Target, a group 1 truncated hemoglobin from Luedemannella: MTSTAEPTYYEQVGGGPAVQRLVEVFYDLVWSDPQLAGYFVDADRDRLKVHQARLIAGVLGGPKEYTGRELAEAHQGLHITSDDYDRVVEHLVAACAKLDVPGHIVAAVGDVLADVKPTIATGGAGRP

Starting design, a 64-residue minibinder: MSERRRRRRELIRIIFLTLGIAAAVIAARVLGISDEEELRELIDYAREKAEEMAREYEEEEEEQ

Predicted structure:
């Protein structure tokens, strides 16, 4: 929990229930996709959802210095293809739409994910 | 590492990254954050946390 005078972003967006709904809908779409589902057949789906909910809570309830600046760059340690990235993003956007997230916000999500894509999925697959 | 296990790790990282960034953007728009630097800082933090938590998840999975 932050020690600021303001509530965390997490608290302001609806906290656990809002996070749970997004995670549930998103993963339903992922696991219904025959191109993706096979890679998770032996995964503990509930454990994965719990980690995702923790991620969202952590992102939205970060410490005070988080709101002031961010010094560490996210590094591409991942071998991510453009096709996989786009496919997951499509499911995420669809999940937001199913939850009636306002269209201009869904568009903003898509725009940011497209903007950062080259730093995440620039053919990083196969980098030594 | 098998090709299937490598592919799963890549997908898990994509999922953590995209979900974390989406959460940051949604929160920023819902809360009316219009400062581009504040938004970028939140997105950068989301990326860092997503990578960290994906690695933790994968390490836990491999320890089984």
């Amino acid at each position: 929990m932050t020690s600021t005078a303001e509530p965390t972003y997490y608290e302001q967006v609806g906290g656990g229930p809002a996070v749970q709904r997004l995670v549930e809908v998103f993963y339903d779409l992922v696991w219904s996709d025959p191109q993706l589902a096979g890679y998770f057949v032996d995964a503990d789906r509930d454990r994965l959802k719990v980690h995702q909910a923790r991620l969202i809570a952590g992102v939205l309830g970060g410490p005070k210095e988080y709101t002031g600046r961010e010094l560490a760059e996210a590094h591409q340690g991942l071998h991510i293809t453009s096709d996989d990235y786009d496919r997951v993003v499509e499911h995420l956007v669809a999940a937001c739409a199913k939850l009636d997230v306002p269209g201009h916000i869904v568009a903003a999500v898509g725009d940011v994910l497209a903007d950062v894509k080259p730093t995440i999925a620039t053919g990083g697959a196969g980098r030594p | 590492m098998s090709e299937r296990r490598r592919r799963r790790r890549e997908l898990i990282r994509i999922i953590f990254l995209t979900l974390g960034i989406a959460a940051a953007v949604i929160a920023a728009r819902v809360l009316g954050i219009s400062d581009e630097e504040e938004l970028r800082e939140l997105i950068d933090y989301a990326r860092e946390k997503a990578e960290e938590m994906a690695r933790e998840y994968e390490e836990e999975e491999e320890e089984q």

The site was largely helical and hydrophobic, and the binder met it with two helices. Helix 1 ran from target Tyr39 and Phe40, past Phe26, Tyr27 and Val88, to Ile105 and Val109. Helix 2 lay along target Val59, Leu55 and His51, ending in a salt bridge to target Arg47. All structures and binding effects here were computed rather than measured, and could be mistaken.

The first mutant, E41M, left the binder with about the same predicted affinity. Glu41, on helix 2, had only grazed target Tyr66, whereas methionine rested against it. The added nonpolar contact brought no clear return, and the starting sequence remained the best design so far.

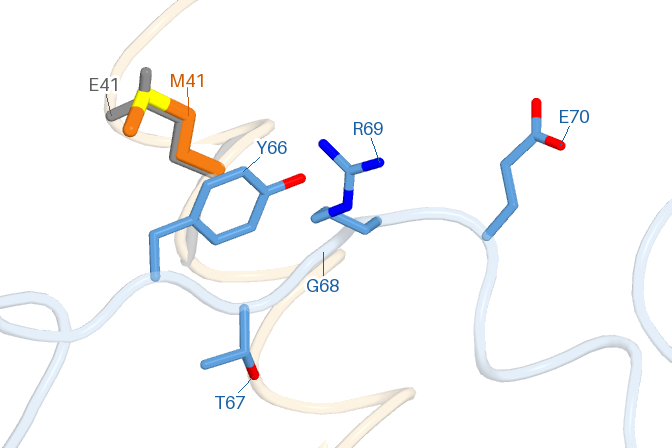
E41M near target Tyr66, with the old side chain gray, the new one orange and target residues blue. Each close-up shows one of several predicted models, with close polar atoms joined by dashes; the text counts only contacts that most of the models share.

The binder bearing Y57F was predicted to perform like the best design so far. Either ring at this helix 2 position lay against target Arg47, Leu48 and His51, which suggested that the tyrosine hydroxyl was dispensable. Tyr57 stayed.

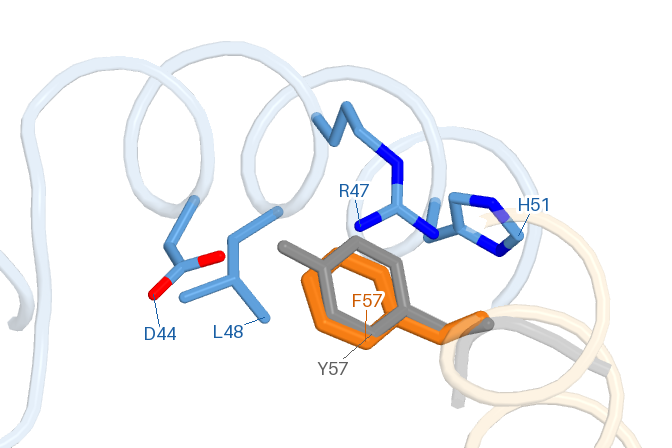
Y57F beside target Arg47, Leu48 and His51.

As far as predicted binding went, F16V+I43E was severely detrimental. Phe16 on helix 1 had nestled among target Leu48, His51, Gln52 and Leu55, while Ile43 on helix 2 had touched target Val112. The mutant could not be placed reliably on the target and was dropped. Losing the ring, putting a charge beside valine, or both could have been responsible.

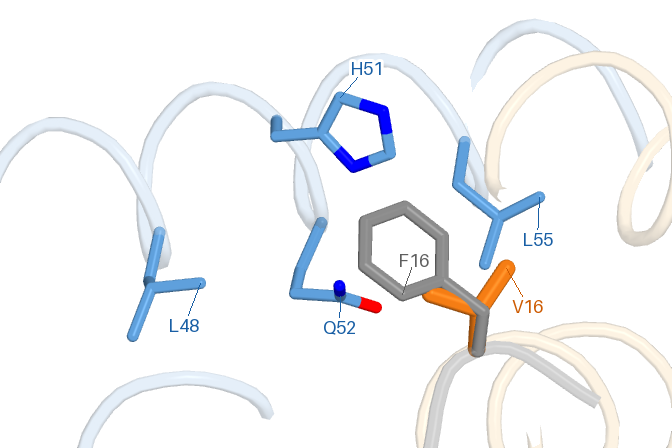
F16V with target Leu48, His51, Gln52 and Leu55.

R47M left an equally good binder in the prediction and was not kept. The binder's Arg47, on helix 2, had hydrogen-bonded to target Thr119 and leaned on Ile120; methionine met target Val116 instead. A nonpolar contact could apparently stand in for that arrangement.

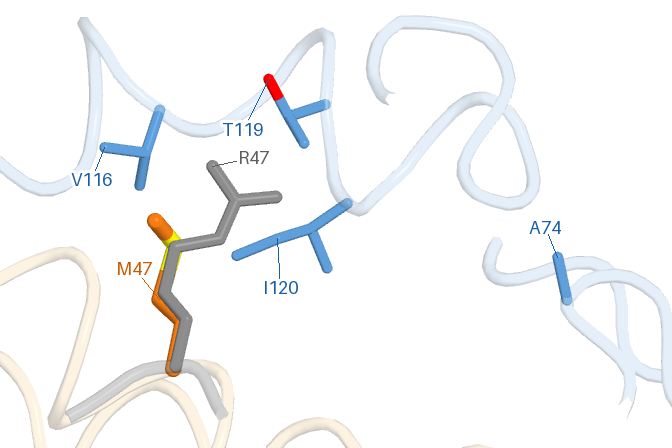
R47M near target Val116, Thr119 and Ile120.

The mutant bearing E41D matched the best design so far in computed binding. Aspartate kept the charge on a shorter side chain and, like glutamate, hardly reached target Tyr66. The interface was essentially unchanged, and Glu41 remained in the binder.

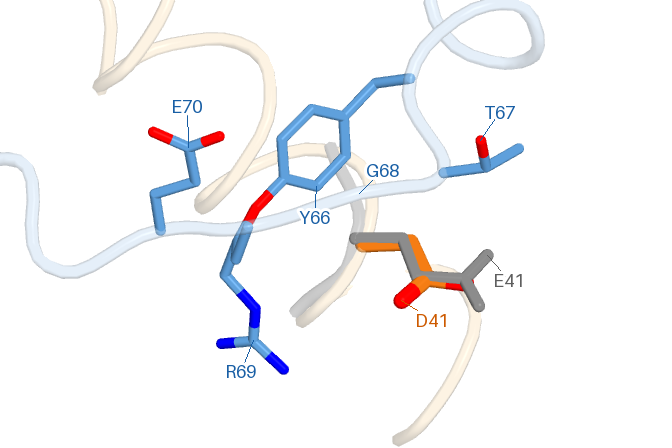
E41D beside the target loop from Tyr66 to Glu70.

For modelled binding, F16Q+A50N was detrimental, and it was set aside. Binder Gln16 retained target Gln52 but gave up the ring's contacts with Leu48, His51 and Leu55. On helix 2, Asn50 only brushed target Leu55, against which alanine had packed. Polar amides probably suited this leucine-lined patch poorly, although their effects could not be separated.

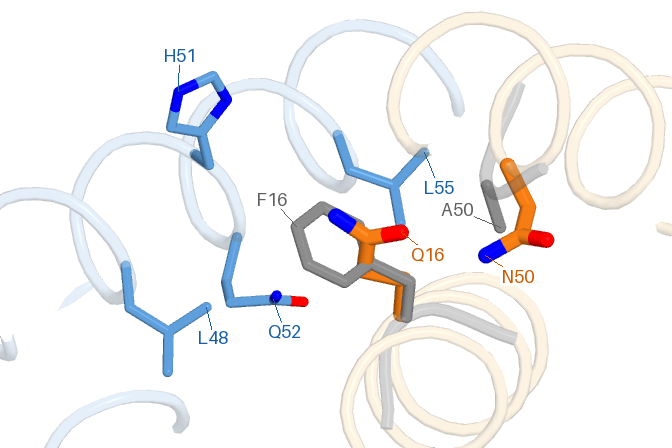
F16Q+A50N among target Leu48, His51, Gln52 and Leu55.

I21K+A46H left a far weaker predicted binder, with no trustworthy bound arrangement, and was discarded. Ile21 on helix 1 had met target Leu113, and Ala46 on helix 2 had met target Val59. A charge at the first hydrophobic contact or a bulky ring at the second might have disrupted the fit.

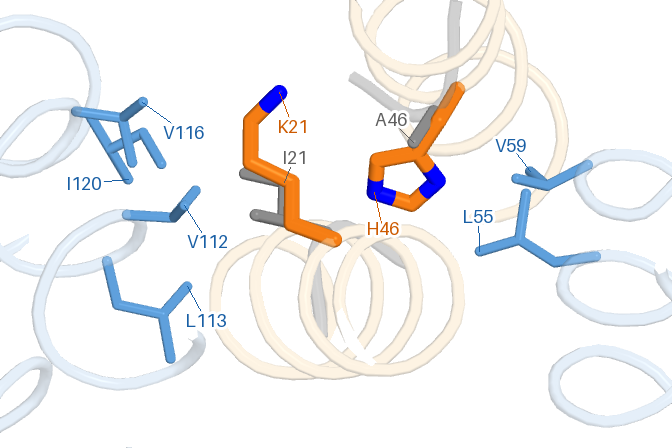
I21K+A46H near target Val59, Val112 and Leu113.

The binder bearing E10D+I15V was expected to bind like the best design so far, which it did not replace. Both substitutions lay on helix 1. Asp10 touched target Ile80 instead of His79 and escaped the like charge of Asp84. The smaller Val15 held target Phe26 and Tyr27 but lost Val88. The effects may have been minor, or may have cancelled.

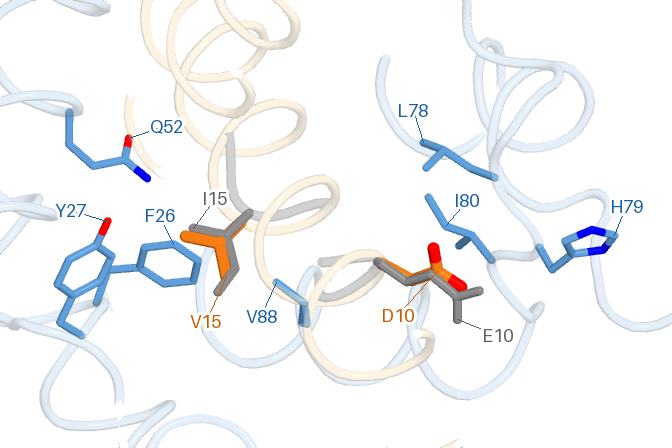
E10D+I15V with target Phe26, Tyr27, His79, Ile80 and Val88.

In terms of predicted affinity, I14R+R47H was highly detrimental and was rejected. Ile14 on helix 1 had sat among target Ile80, Asp84, Tyr85 and Val88; arginine lost Asp84 and Val88 and reached Ile120. Binder His47 traded target Thr119 and Ile120 for Leu71, and binder Arg7 lost its salt bridge to target Asp84. A charge in the mostly nonpolar surroundings of position 14 was a plausible cause, but was not tested alone.

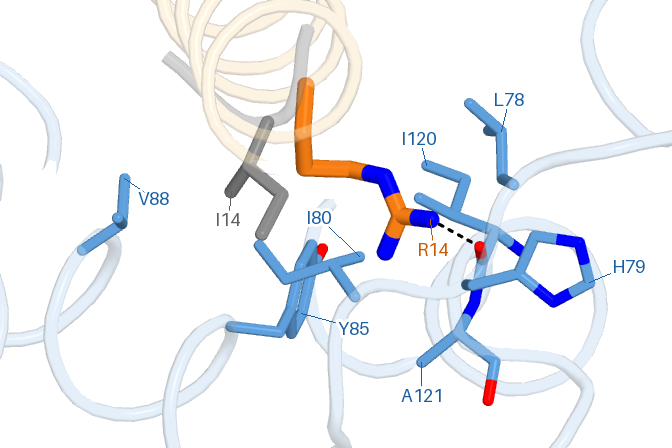
I14R among target Ile80, Tyr85, Val88 and Ile120.

L31M+E41R+Y45W left the binder about as strong as before in the computation and was not adopted. Met31, at the end of helix 1, kept target Tyr9 and Gln12 but lost Val13, and binder Arg41 found no lasting partner. On helix 2, Trp45 covered target Val59 and Gly62 as tyrosine had, exchanging Tyr66 for Pro63.

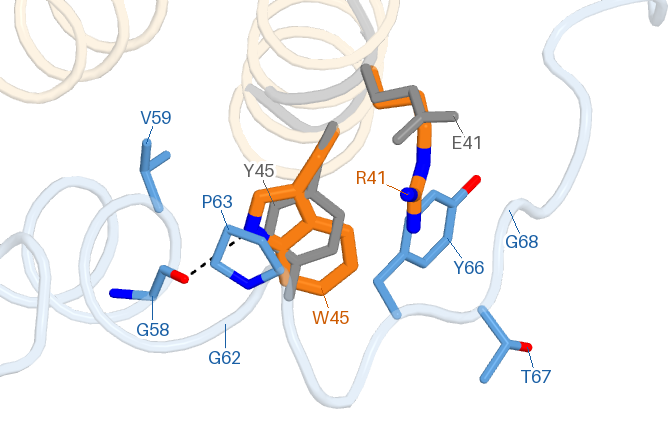
E41R+Y45W near target Val59, Gly62, Pro63 and Tyr66.

The binder bearing L19G was predicted to outperform the best design so far, and took its place. Leu19, midway along helix 1, had pressed against target Leu22 and Gln52, whereas glycine made almost no contact. Elsewhere, binder Ile12 gained target Leu48, binder Met53 gained target His51, and the backbone of binder Tyr57 hydrogen-bonded to target Arg47. Glycine usually costs helix stability, so the inference was that leucine had crowded the site and its removal let both helices settle.

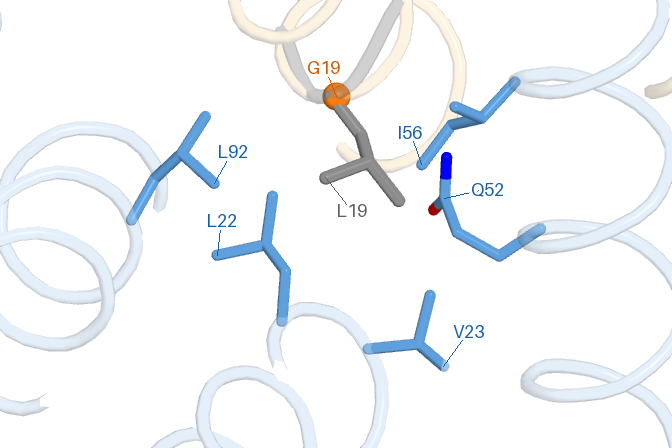
L19G with target Leu22, Gln52, Ile56 and Leu92.

As far as computed binding went, Y45W alone was detrimental on the new Gly19 background, and Tyr45 stayed. Tryptophan kept target Val59, added Tyr66 and hydrogen-bonded to the target backbone at Gly58 and Val59. On helix 1, however, Arg4 lost target Tyr39 and Leu11 lost target Asp84. Richer local contacts did not guarantee a better interface overall.

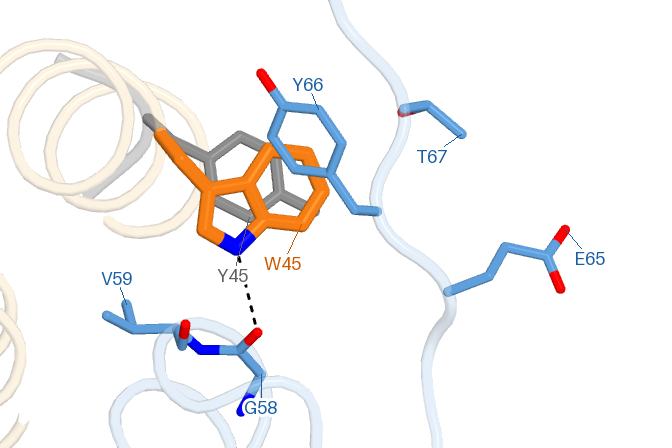
Y45W beside target Gly58, Val59 and Tyr66.

Y45W+K49R left a weaker predicted binder and was not retained. Trp45 now extended from target Val59 to Gly62 and Pro63, while nearby binder Arg49, like the lysine before it, only skimmed the target. Binder Glu38 lost its hydrogen bond to target Tyr9, but helix 1 gained packing, so the contacts offered no clear explanation.

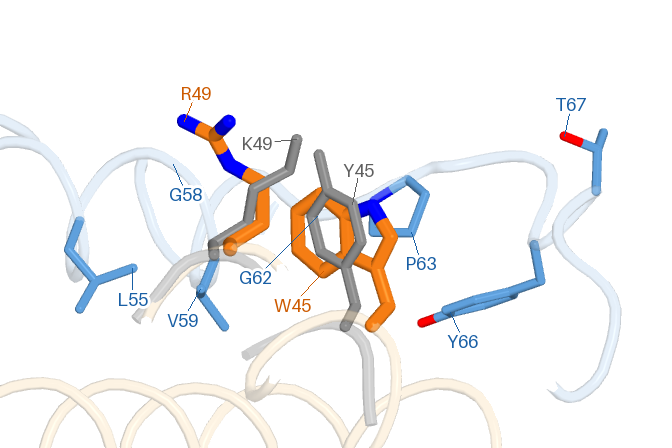
Y45W+K49R near target Leu55, Val59, Gly62 and Pro63.

The mutant bearing F16L+A50L fell far below the best design so far in modelled binding and was dropped. Binder Leu16 still reached target Leu48, His51 and Gln52, but neither new leucine packed properly on target Leu55, as both original residues had. Hydrophobicity alone seemed insufficient here; the fit may have required a ring at 16, a small residue at 50, or both.

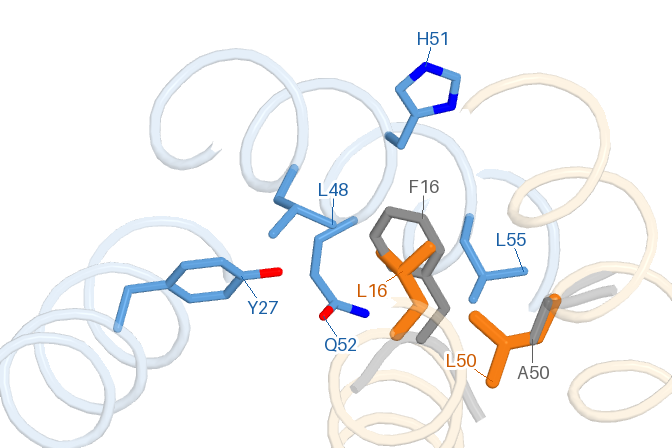
F16L+A50L among target Leu48, His51, Gln52 and Leu55.

For predicted binding, R7Q+E10S+R13E was neutral and was not carried forward. Along helix 1, Gln7 kept target Tyr39 but forfeited the salt bridge to Asp84, Ser10 hydrogen-bonded to the backbone of target His79, and Glu13 rested on target Leu78. This polar edge appeared to tolerate considerable changes in charge.

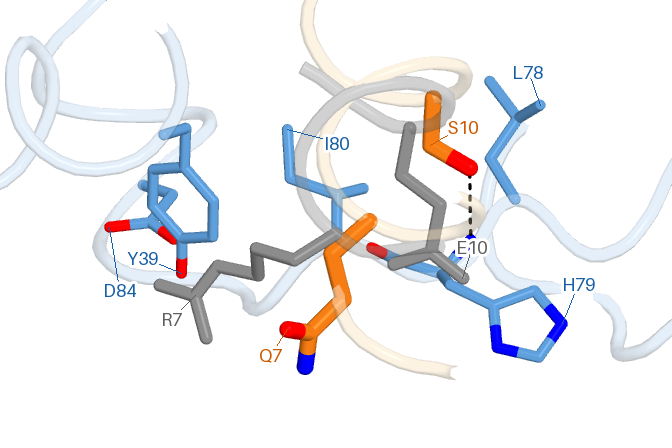
R7Q+E10S with target Tyr39, Leu78, His79 and Asp84.

A27L+L31F left the binder weaker in the prediction and was set aside. Late in helix 1, Leu27 met target Tyr9 in place of alanine's partner Leu60, and Phe31 added target Val13 to Tyr9 and Gln12. The binder's loop residue Ile33 lost target Tyr9. The larger side chains may together have overfilled this corner.

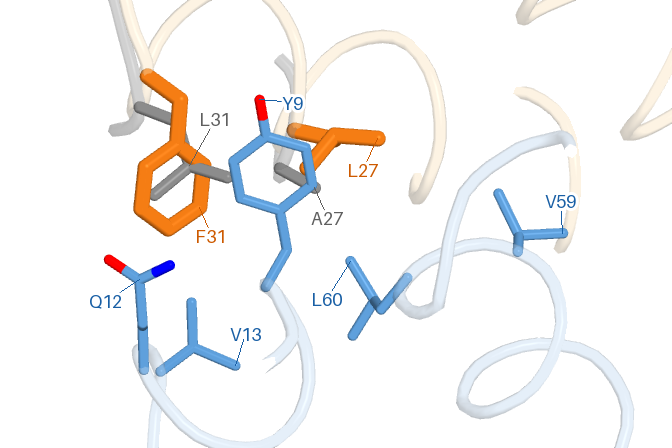
A27L+L31F near target Tyr9, Gln12, Val13 and Leu60.

The binder bearing L11M+I15M+Y45W outperformed the best design so far in computed binding, and all three substitutions were kept. On helix 1, Met11 held target Tyr39 and Phe40 while exchanging Leu36 and Asp84 for Ile80 and Val88. Met15 preserved isoleucine's partners, target Phe26, Tyr27, Phe40 and Val88, and added target Val30. Binder Trp45 lay on target Val59, Gly62 and Pro63. Since Y45W alone had been unfavorable, the flexible methionines plausibly helped by fitting around the aromatic rings, though neither was isolated.

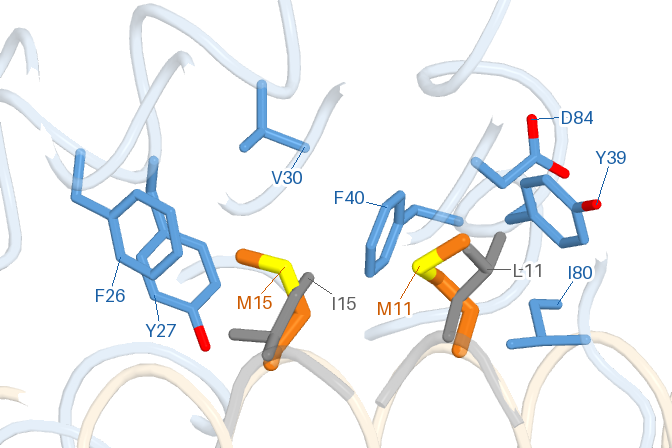
L11M+I15M among target Phe26, Tyr27, Val30, Tyr39 and Phe40.

As far as predicted binding went, I14L+E41R was beneficial, and both substitutions were adopted. Binder Leu14 touched the same target residues as isoleucine, Leu78, Ile80, Tyr85 and Val88, with different branching that generally suits a helix better. Binder Arg41 now lay against target Tyr66 and formed a backbone hydrogen bond to it, although it had lacked a steady partner in an earlier mutant. Either substitution, or both, could have supplied the gain.

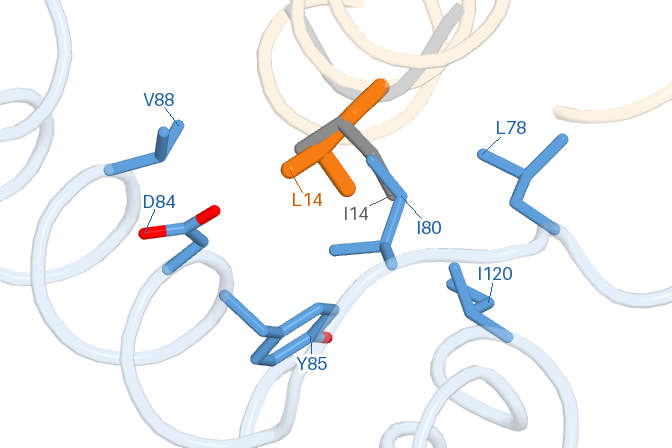
I14L with target Leu78, Ile80, Tyr85 and Val88.

The best design overall carried L11M+I14L+I15M+L19G+E41R+Y45W and was predicted to bind far better than the start, with a confidently modelled interface: MSERRRRRREMIRLMFLTGGIAAAVIAARVLGISDEEELRRLIDWAREKAEEMAREYEEEEEEQ

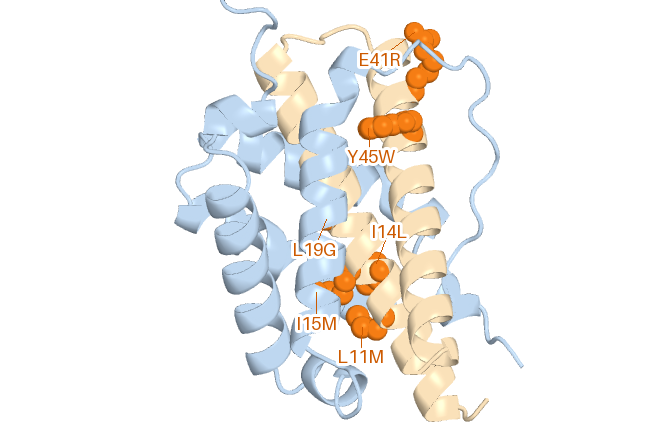
The final complex, with the target pale blue, the binder pale orange and the substituted side chains as orange spheres.

Taken together, the predictions favored a hydrophobic helix 1 with carefully sized side chains. Methionines at binder positions 11 and 15 faced the target's aromatic cluster, leucine at 14 met target Ile80 and Tyr85, phenylalanine at 16 covered target His51 and Leu55, and isoleucine at 21 met target Leu113. Glycine was preferred to leucine at 19, the only gain traced to a single substitution. On helix 2, the favored design kept alanines at 46 and 50 and an aromatic ring at 57, while Arg41 and Trp45 entered only alongside other changes. Binder positions 7, 10 and 13 accepted other polar residues.

The predictions argued against combinations that put charges at binder positions 14, 21 or 43, replaced Phe16, or enlarged the alanines at 27, 46 or 50. Each of those warnings came from paired substitutions, so it applied more firmly to the pair than to either member.